# Fitting a minibinder to the ribonuclease P protein

The surface covered by this binder spans helices, strands and loops of the ribonuclease P protein component from Gammaproteobacteria. It mixes phenylalanines and alanines with polar side chains and many positively charged arginines and lysines. The 68-residue minibinder meets it with two helices.

Target sequence: MSPKSGENAPCRFPKTARLGTAADFRRVFARPVRSTDDYFTVQALSGHAGRARLGLAIAKRHVRRAVDRNRLKRIAREVFRHEQMRLAGIDFVVSARAPAATAQRQILAESLRQHFERLHGRIDRTDPQARRGARTSQPR

Starting binder sequence: RSIEQVIDDARGNFATLLDVIEEQIDEGRGTPKALREKAELLRETAELYAEDLREAIAAEERGEPPDQ

Every structure here, and every gain, loss or lack of change, is estimated by computation rather than measured. Each candidate adds a mutation to the reference, meaning the best design so far, and is compared with it. Target residues are always labelled as such, and all others belong to the binder.

## The two helices and their footing

Binder D19, on helix 1, rests against target A57 and hydrogen-bonds to target H62. What happens when D19E lengthens it by one carbon?

Prediction: The modelled interface deteriorates. The candidate cannot be placed reliably on the target, so its contacts are unknown. The longer side chain may overshoot its hydrogen-bond partner, even though the charge is unchanged.

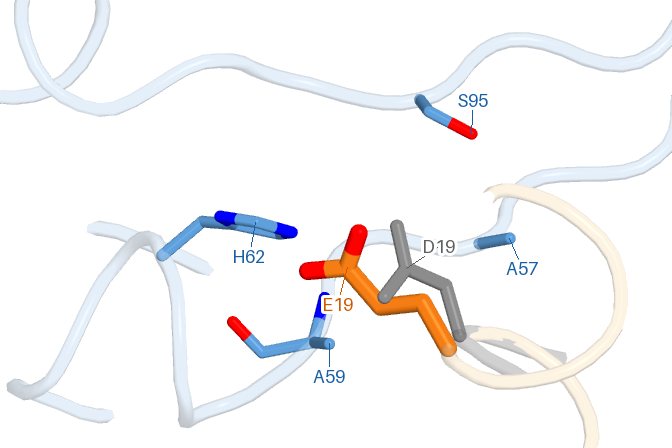
D19E, laid onto the earlier design's pose, with the old side chain in gray, the new one in orange and target A57, A59, H62 and S95 in blue. Throughout, dashed lines are the polar contacts of just the one model drawn; the text follows the consensus of the predictions, so the two can differ.

On helix 2, K38 has no lasting contact with the target. How does the aromatic replacement K38Y fare?

Prediction: The effect is strongly positive, and this candidate becomes the reference. Y38 lies against target A22 and F25, and binder L41 now reaches target F25 too. The ring probably covers nonpolar surface that lysine leaves unused, and shedding a positive charge may also suit this basic target.

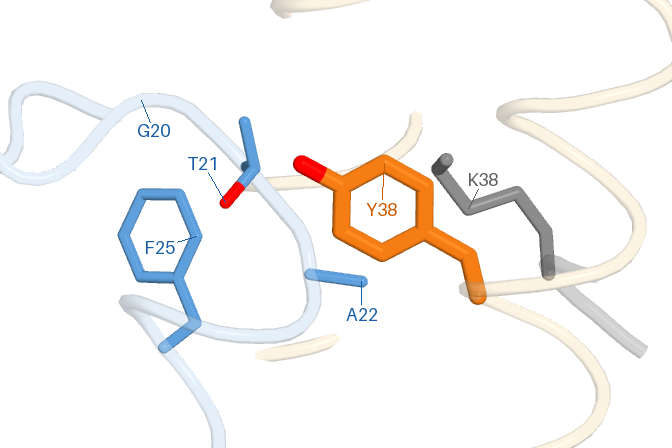
K38Y beside target G20, T21, A22 and F25.

One turn along, L41 touches target F25 and R26. Does it matter if L41I moves the side chain's branch closer to the backbone?

Prediction: The modelled interface improves, and L41I is carried forward. I41 contacts target A22 and R26, and binder E37 also meets target A22, although D8 loses its salt bridge to target R34. The new shape seems to seat this part of helix 2 better against the target helix.

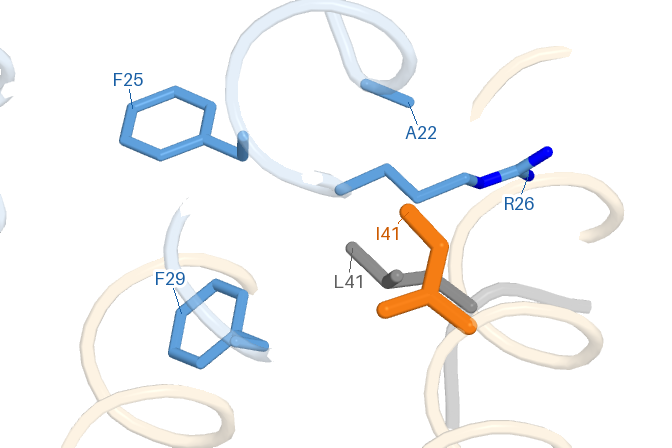
L41I with target A22, F25, R26 and F29.

Near the end of helix 1, D26 leans on target K60 and hydrogen-bonds to its backbone. What does the extra reach of D26E do?

Prediction: By the model, this candidate is far less likely to bind. E26 forms a salt bridge with target R69 in place of the contacts with target K60, and D8 regains its bridge to target R34. The short aspartate's hold on the loop backbone appears to be worth more than the added charge pairing.

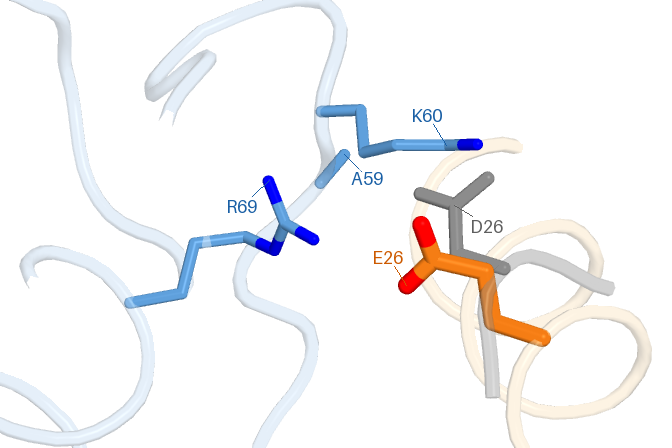
D26E near target A59, K60 and R69.

Q24, also on helix 1, only grazes target G20 and F25. What follows when Q24Y puts a ring there?

Prediction: The modelled interface deteriorates sharply. Y24 finds no stable partner, while T16 loses its hydrogen bond to target Q43, E23 its contact with target A57, and E27 its salt bridge to target K73. Losses spread along the helix suggest that the ring shifts how it sits.

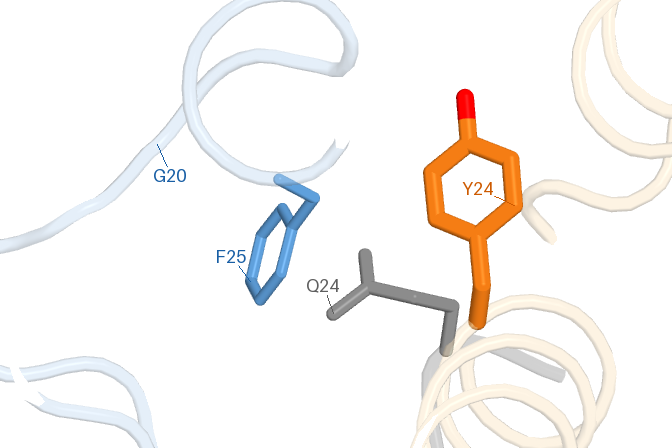
Q24Y alongside target G20 and F25.

Back on helix 2, I41 sits against target A22 and R26. How does the design respond to I41A, which leaves a methyl group?

Prediction: The effect is strongly negative. A41 still touches target R26 but no longer target A22, and binder N13 loses its hydrogen bond to target Q43. Alanine is probably too small to fill the space between the helices.

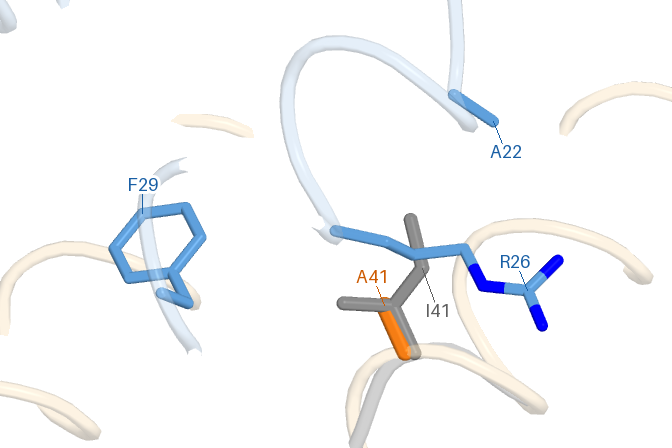
I41A with target A22, R26 and F29.

## The central patch and its rim

In the middle of helix 1, T16 contacts target F29 and Q43, hydrogen-bonding to the latter. What comes of T16Y, which carries its hydroxyl on a ring?

Prediction: Binding becomes much less likely, by the model. No dependable bound arrangement emerges, so there are no new contacts to read. A plausible explanation is that tyrosine is too bulky for a position so close to the target's strands.

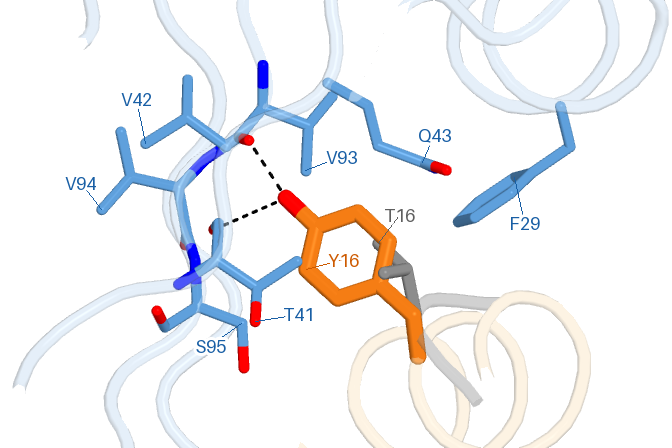
T16Y among target F29, T41, V42, Q43, V93, V94 and S95.

D52, on helix 2, lies against target R31 and forms a salt bridge with it. Is anything different with D52E?

Prediction: The modelled interface deteriorates. E52 makes no consistent contact with the target, and binder D19 loses a hydrogen bond to target S95. Since the charge is the same, the pairing probably depends on where the shorter side chain holds its carboxylate.

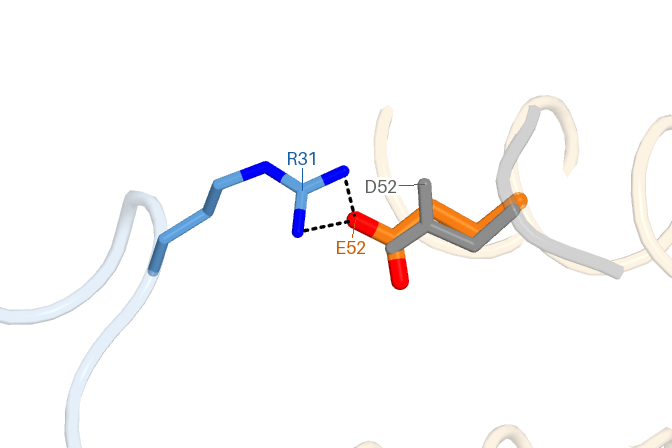
D52E and target R31.

E22 forms a salt bridge from helix 1 to target R61. What is the effect of E22P?

Prediction: It is negative. P22 does not engage the target, and the hydrogen bond between D19 and target S95 disappears. Proline removes the charge and lacks the backbone NH that helices use for hydrogen bonding, and either could contribute.

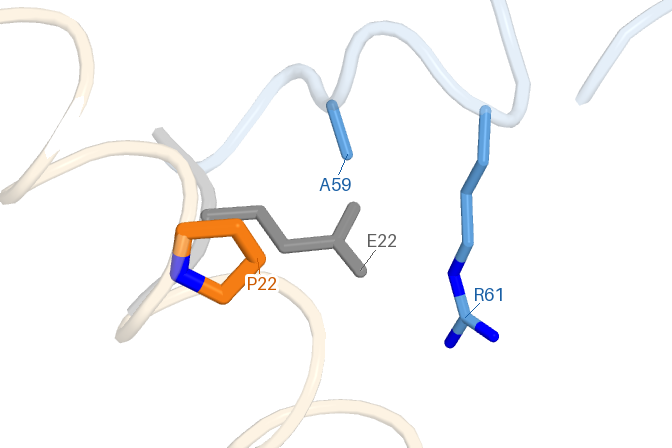
E22P next to target A59 and R61.

In the current reference, Y38 rests on target A22. How does Y38Q, which trades the ring for a flexible amide, compare?

Prediction: The model makes this candidate less likely to bind. Q38 merely brushes target F25. With both lysine and glutamine trailing tyrosine, the broad ring seems to contribute something beyond the removal of a positive charge.

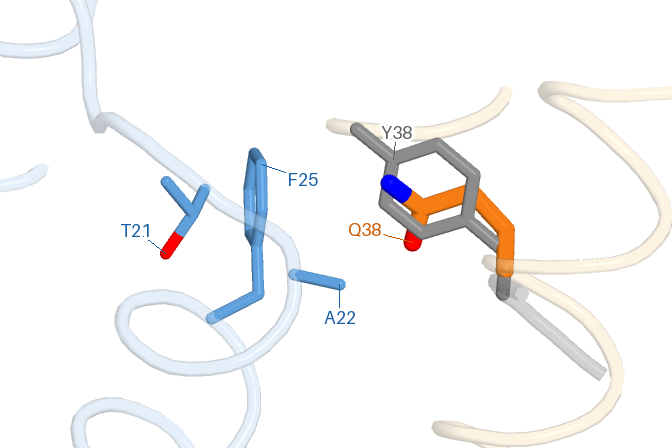
Y38Q with target T21, A22 and F25.

L17, on helix 1, nestles against target F29. What if L17Y offers that phenylalanine an aromatic neighbour?

Prediction: The modelled interface deteriorates greatly. Y17 still touches target F29, so the contacts do not explain the drop. The rigid ring may fit less comfortably than leucine, or its hydroxyl may be buried without a partner.

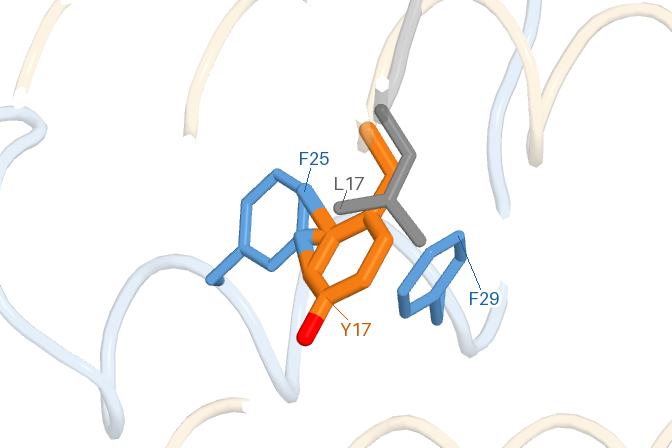
L17Y beside target F25 and F29.

Next door, T16 touches target F29 and hydrogen-bonds to target Q43. What happens when T16S keeps the hydroxyl and removes the methyl group?

Prediction: The effect is positive, and T16S joins the reference. S16 keeps the contact with target F29 and the hydrogen bond to target Q43. Elsewhere, D8 gains a salt bridge to target R34, Y38 reaches target F25, and Y49 hydrogen-bonds to the backbone of target F29. In exchange, hydrogen bonds from D9, N13 and D19 to target R34, F29 and S95, respectively, are lost. The smaller side chain may let both helices settle a little differently.

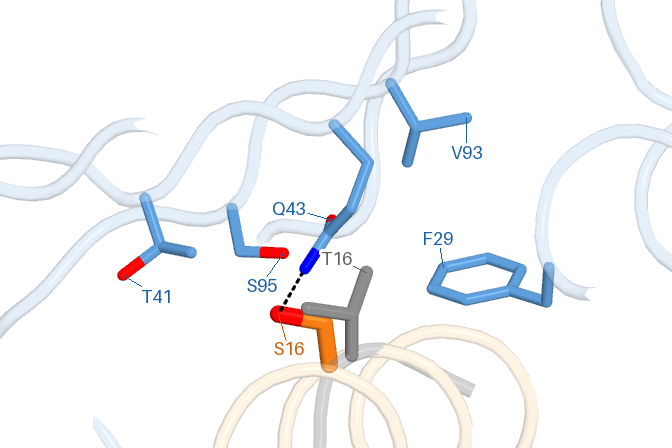
T16S among target F29, T41, Q43, V93 and S95.

With serine now beside it, L17 still contacts target F29. How does L17Y fare in this setting?

Prediction: Once again the candidate is far less likely to bind, by the model. Y17 stays against target F29 and T45 joins it there, but L48 slips off target R31. A similar result beside either threonine or serine suggests that the difficulty lies with tyrosine at this position.

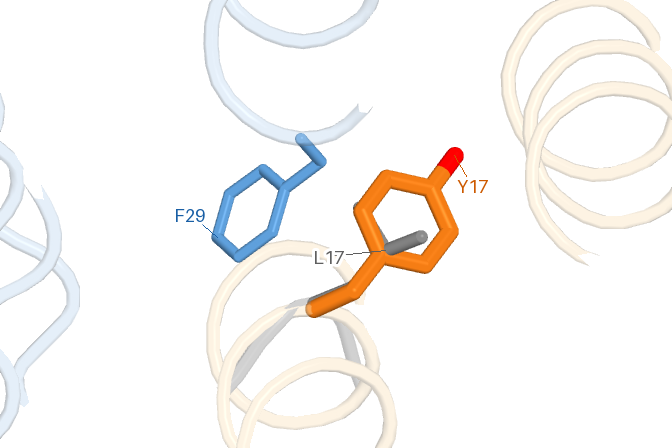
L17Y with target F29.

## The polar edges and the face of helix 2

D19 now lies against target A59 and hydrogen-bonds to target H62. What does the smaller, neutral side chain of D19S bring?

Prediction: The modelled interface deteriorates. S19 makes only glancing contact with target A57, A59, H62 and S95, and L48 loses its packing against target R31. Taken with D19E, this suggests that the site prefers aspartate's particular combination of length and charge.

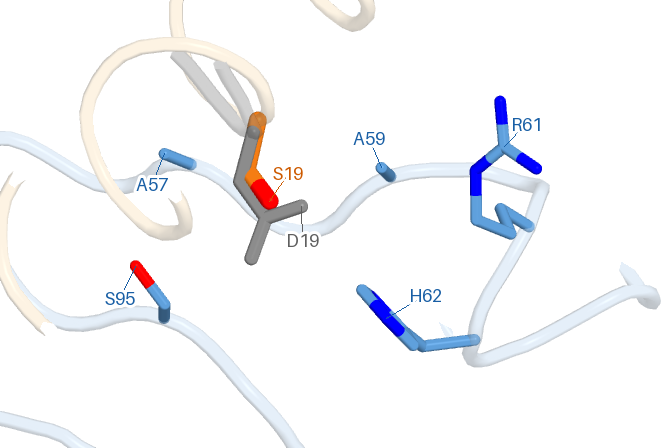
D19S near target A57, A59, R61, H62 and S95.

G12, on helix 1, lightly skims target R34 and Q43. What results when G12E places an acid near that arginine?

Prediction: The effect is large and negative. E12 does contact target R34, but D8 loses its backbone hydrogen bond to that residue, and L48 its packing against target R31. D26 swaps its hydrogen bond to the backbone of target K60 for a salt bridge, while the backbone of A15 bonds to target R61. Glycine may permit a close approach that the added side chain disturbs.

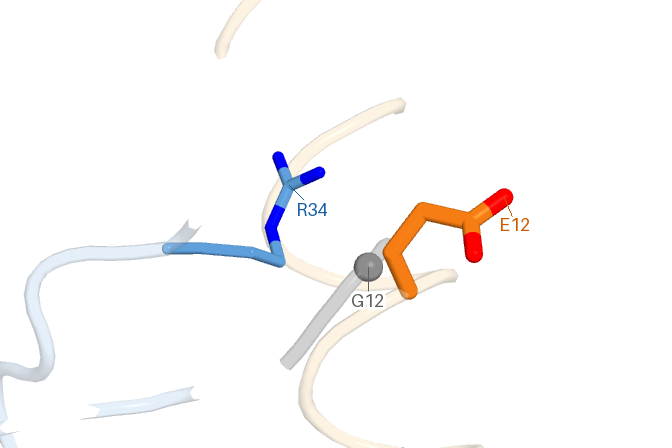
G12E and target R34.

I41 contacts target A22 and R26 from helix 2. Does I41V, one carbon smaller with the same branch point, change the outlook?

Prediction: The effect is about neutral, and the reference keeps isoleucine. V41 touches the same target residues, though E23 loses contact with target I58. As isoleucine and valine fare alike, while leucine and alanine trail isoleucine, branching next to the backbone looks like the useful feature.

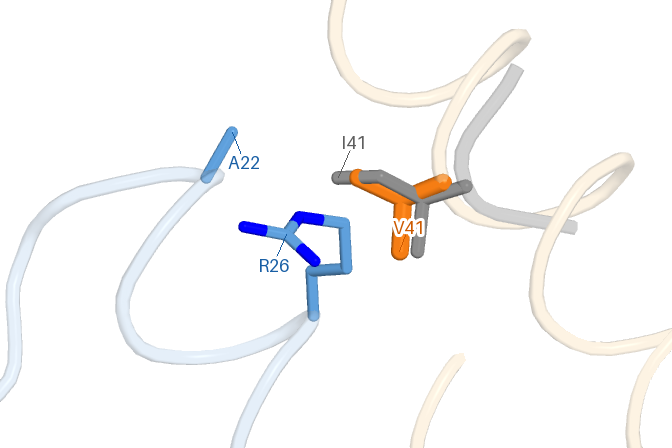
I41V with target A22 and R26.

Further along helix 2, Y49 hydrogen-bonds to the backbone of target F29. How does the purely nonpolar replacement Y49L do?

Prediction: The modelled interface deteriorates markedly. L49 has no persistent target contact, D8 loses its backbone hydrogen bond to target R34, and E23 leaves target I58. The backbone of D9 bonds to target R34 instead, and N13 meets target F29 and bonds to its backbone. These gains apparently cannot replace tyrosine's reach and hydroxyl.

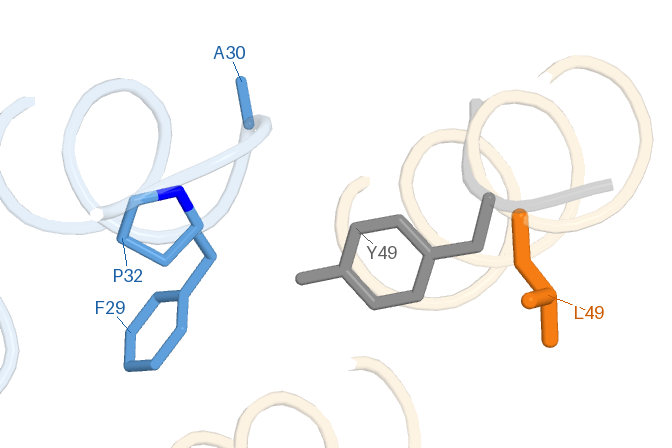
Y49L beside target F29, A30 and P32.

Early in helix 1, D8 holds target R34 through a salt bridge and a hydrogen bond from its own backbone. Where does D8P leave the design?

Prediction: It is much less likely to bind, by the model. P8 scarcely meets target R34, although the backbone of D9 bonds there. N13 replaces Y49 in bonding to the backbone of target F29, while Y38 and L48 lose their packing against target F25 and R31, respectively. Binder R1 also comes near the like-charged target R31. Losing the acid and distorting the helix may together unsettle the whole interface.

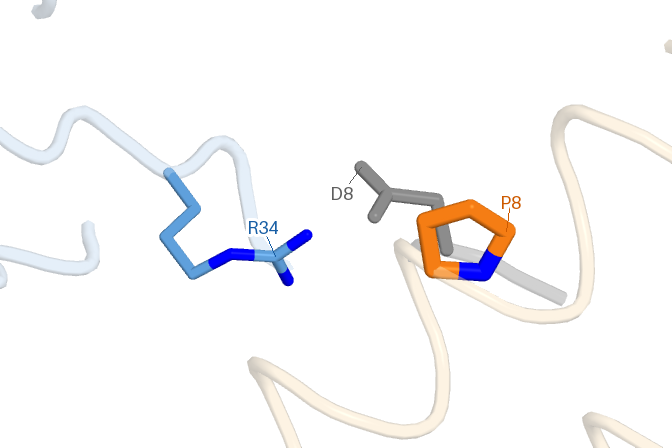
D8P and target R34.

## The whole interface

The best design overall carries K38Y, L41I and T16S. Its interface is modelled with confidence, and it is predicted to be far more likely to bind than the starting design.

Final binder sequence: RSIEQVIDDARGNFASLLDVIEEQIDEGRGTPKALREYAEILRETAELYAEDLREAIAAEERGEPPDQ

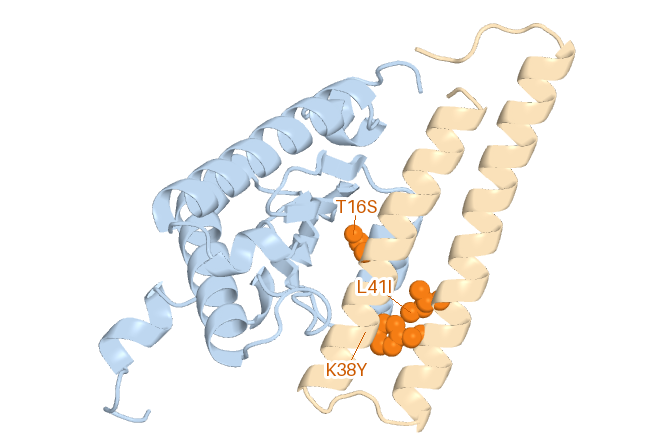
The final complex, with the target in pale blue, the binder in pale orange and the side chains that differ from the start as orange spheres.

The predictions favor a binder that closely covers the nonpolar patch formed by target A22, F25 and F29. On helix 2, that means an aromatic ring at 38, isoleucine or valine at 41, and a tyrosine at 49 to reach the backbone of target F29. On helix 1, they favor compact residues: glycine at 12, a small hydroxyl side chain at 16 for target Q43, and leucine at 17. V20 also lies on this patch, though no candidate varies it.

Around the patch, the predictions favor acids facing the target's basic and polar groups: D8 for target R34, D19 for target H62, E22 for target R61, D26 for the backbone of target K60, and D52 for target R31. They disfavor lengthening aspartate to glutamate at 19, 26 or 52, placing tyrosine at 16, 17 or 24, shrinking 41 to alanine, and replacing the helical acids at 8 or 22 with proline.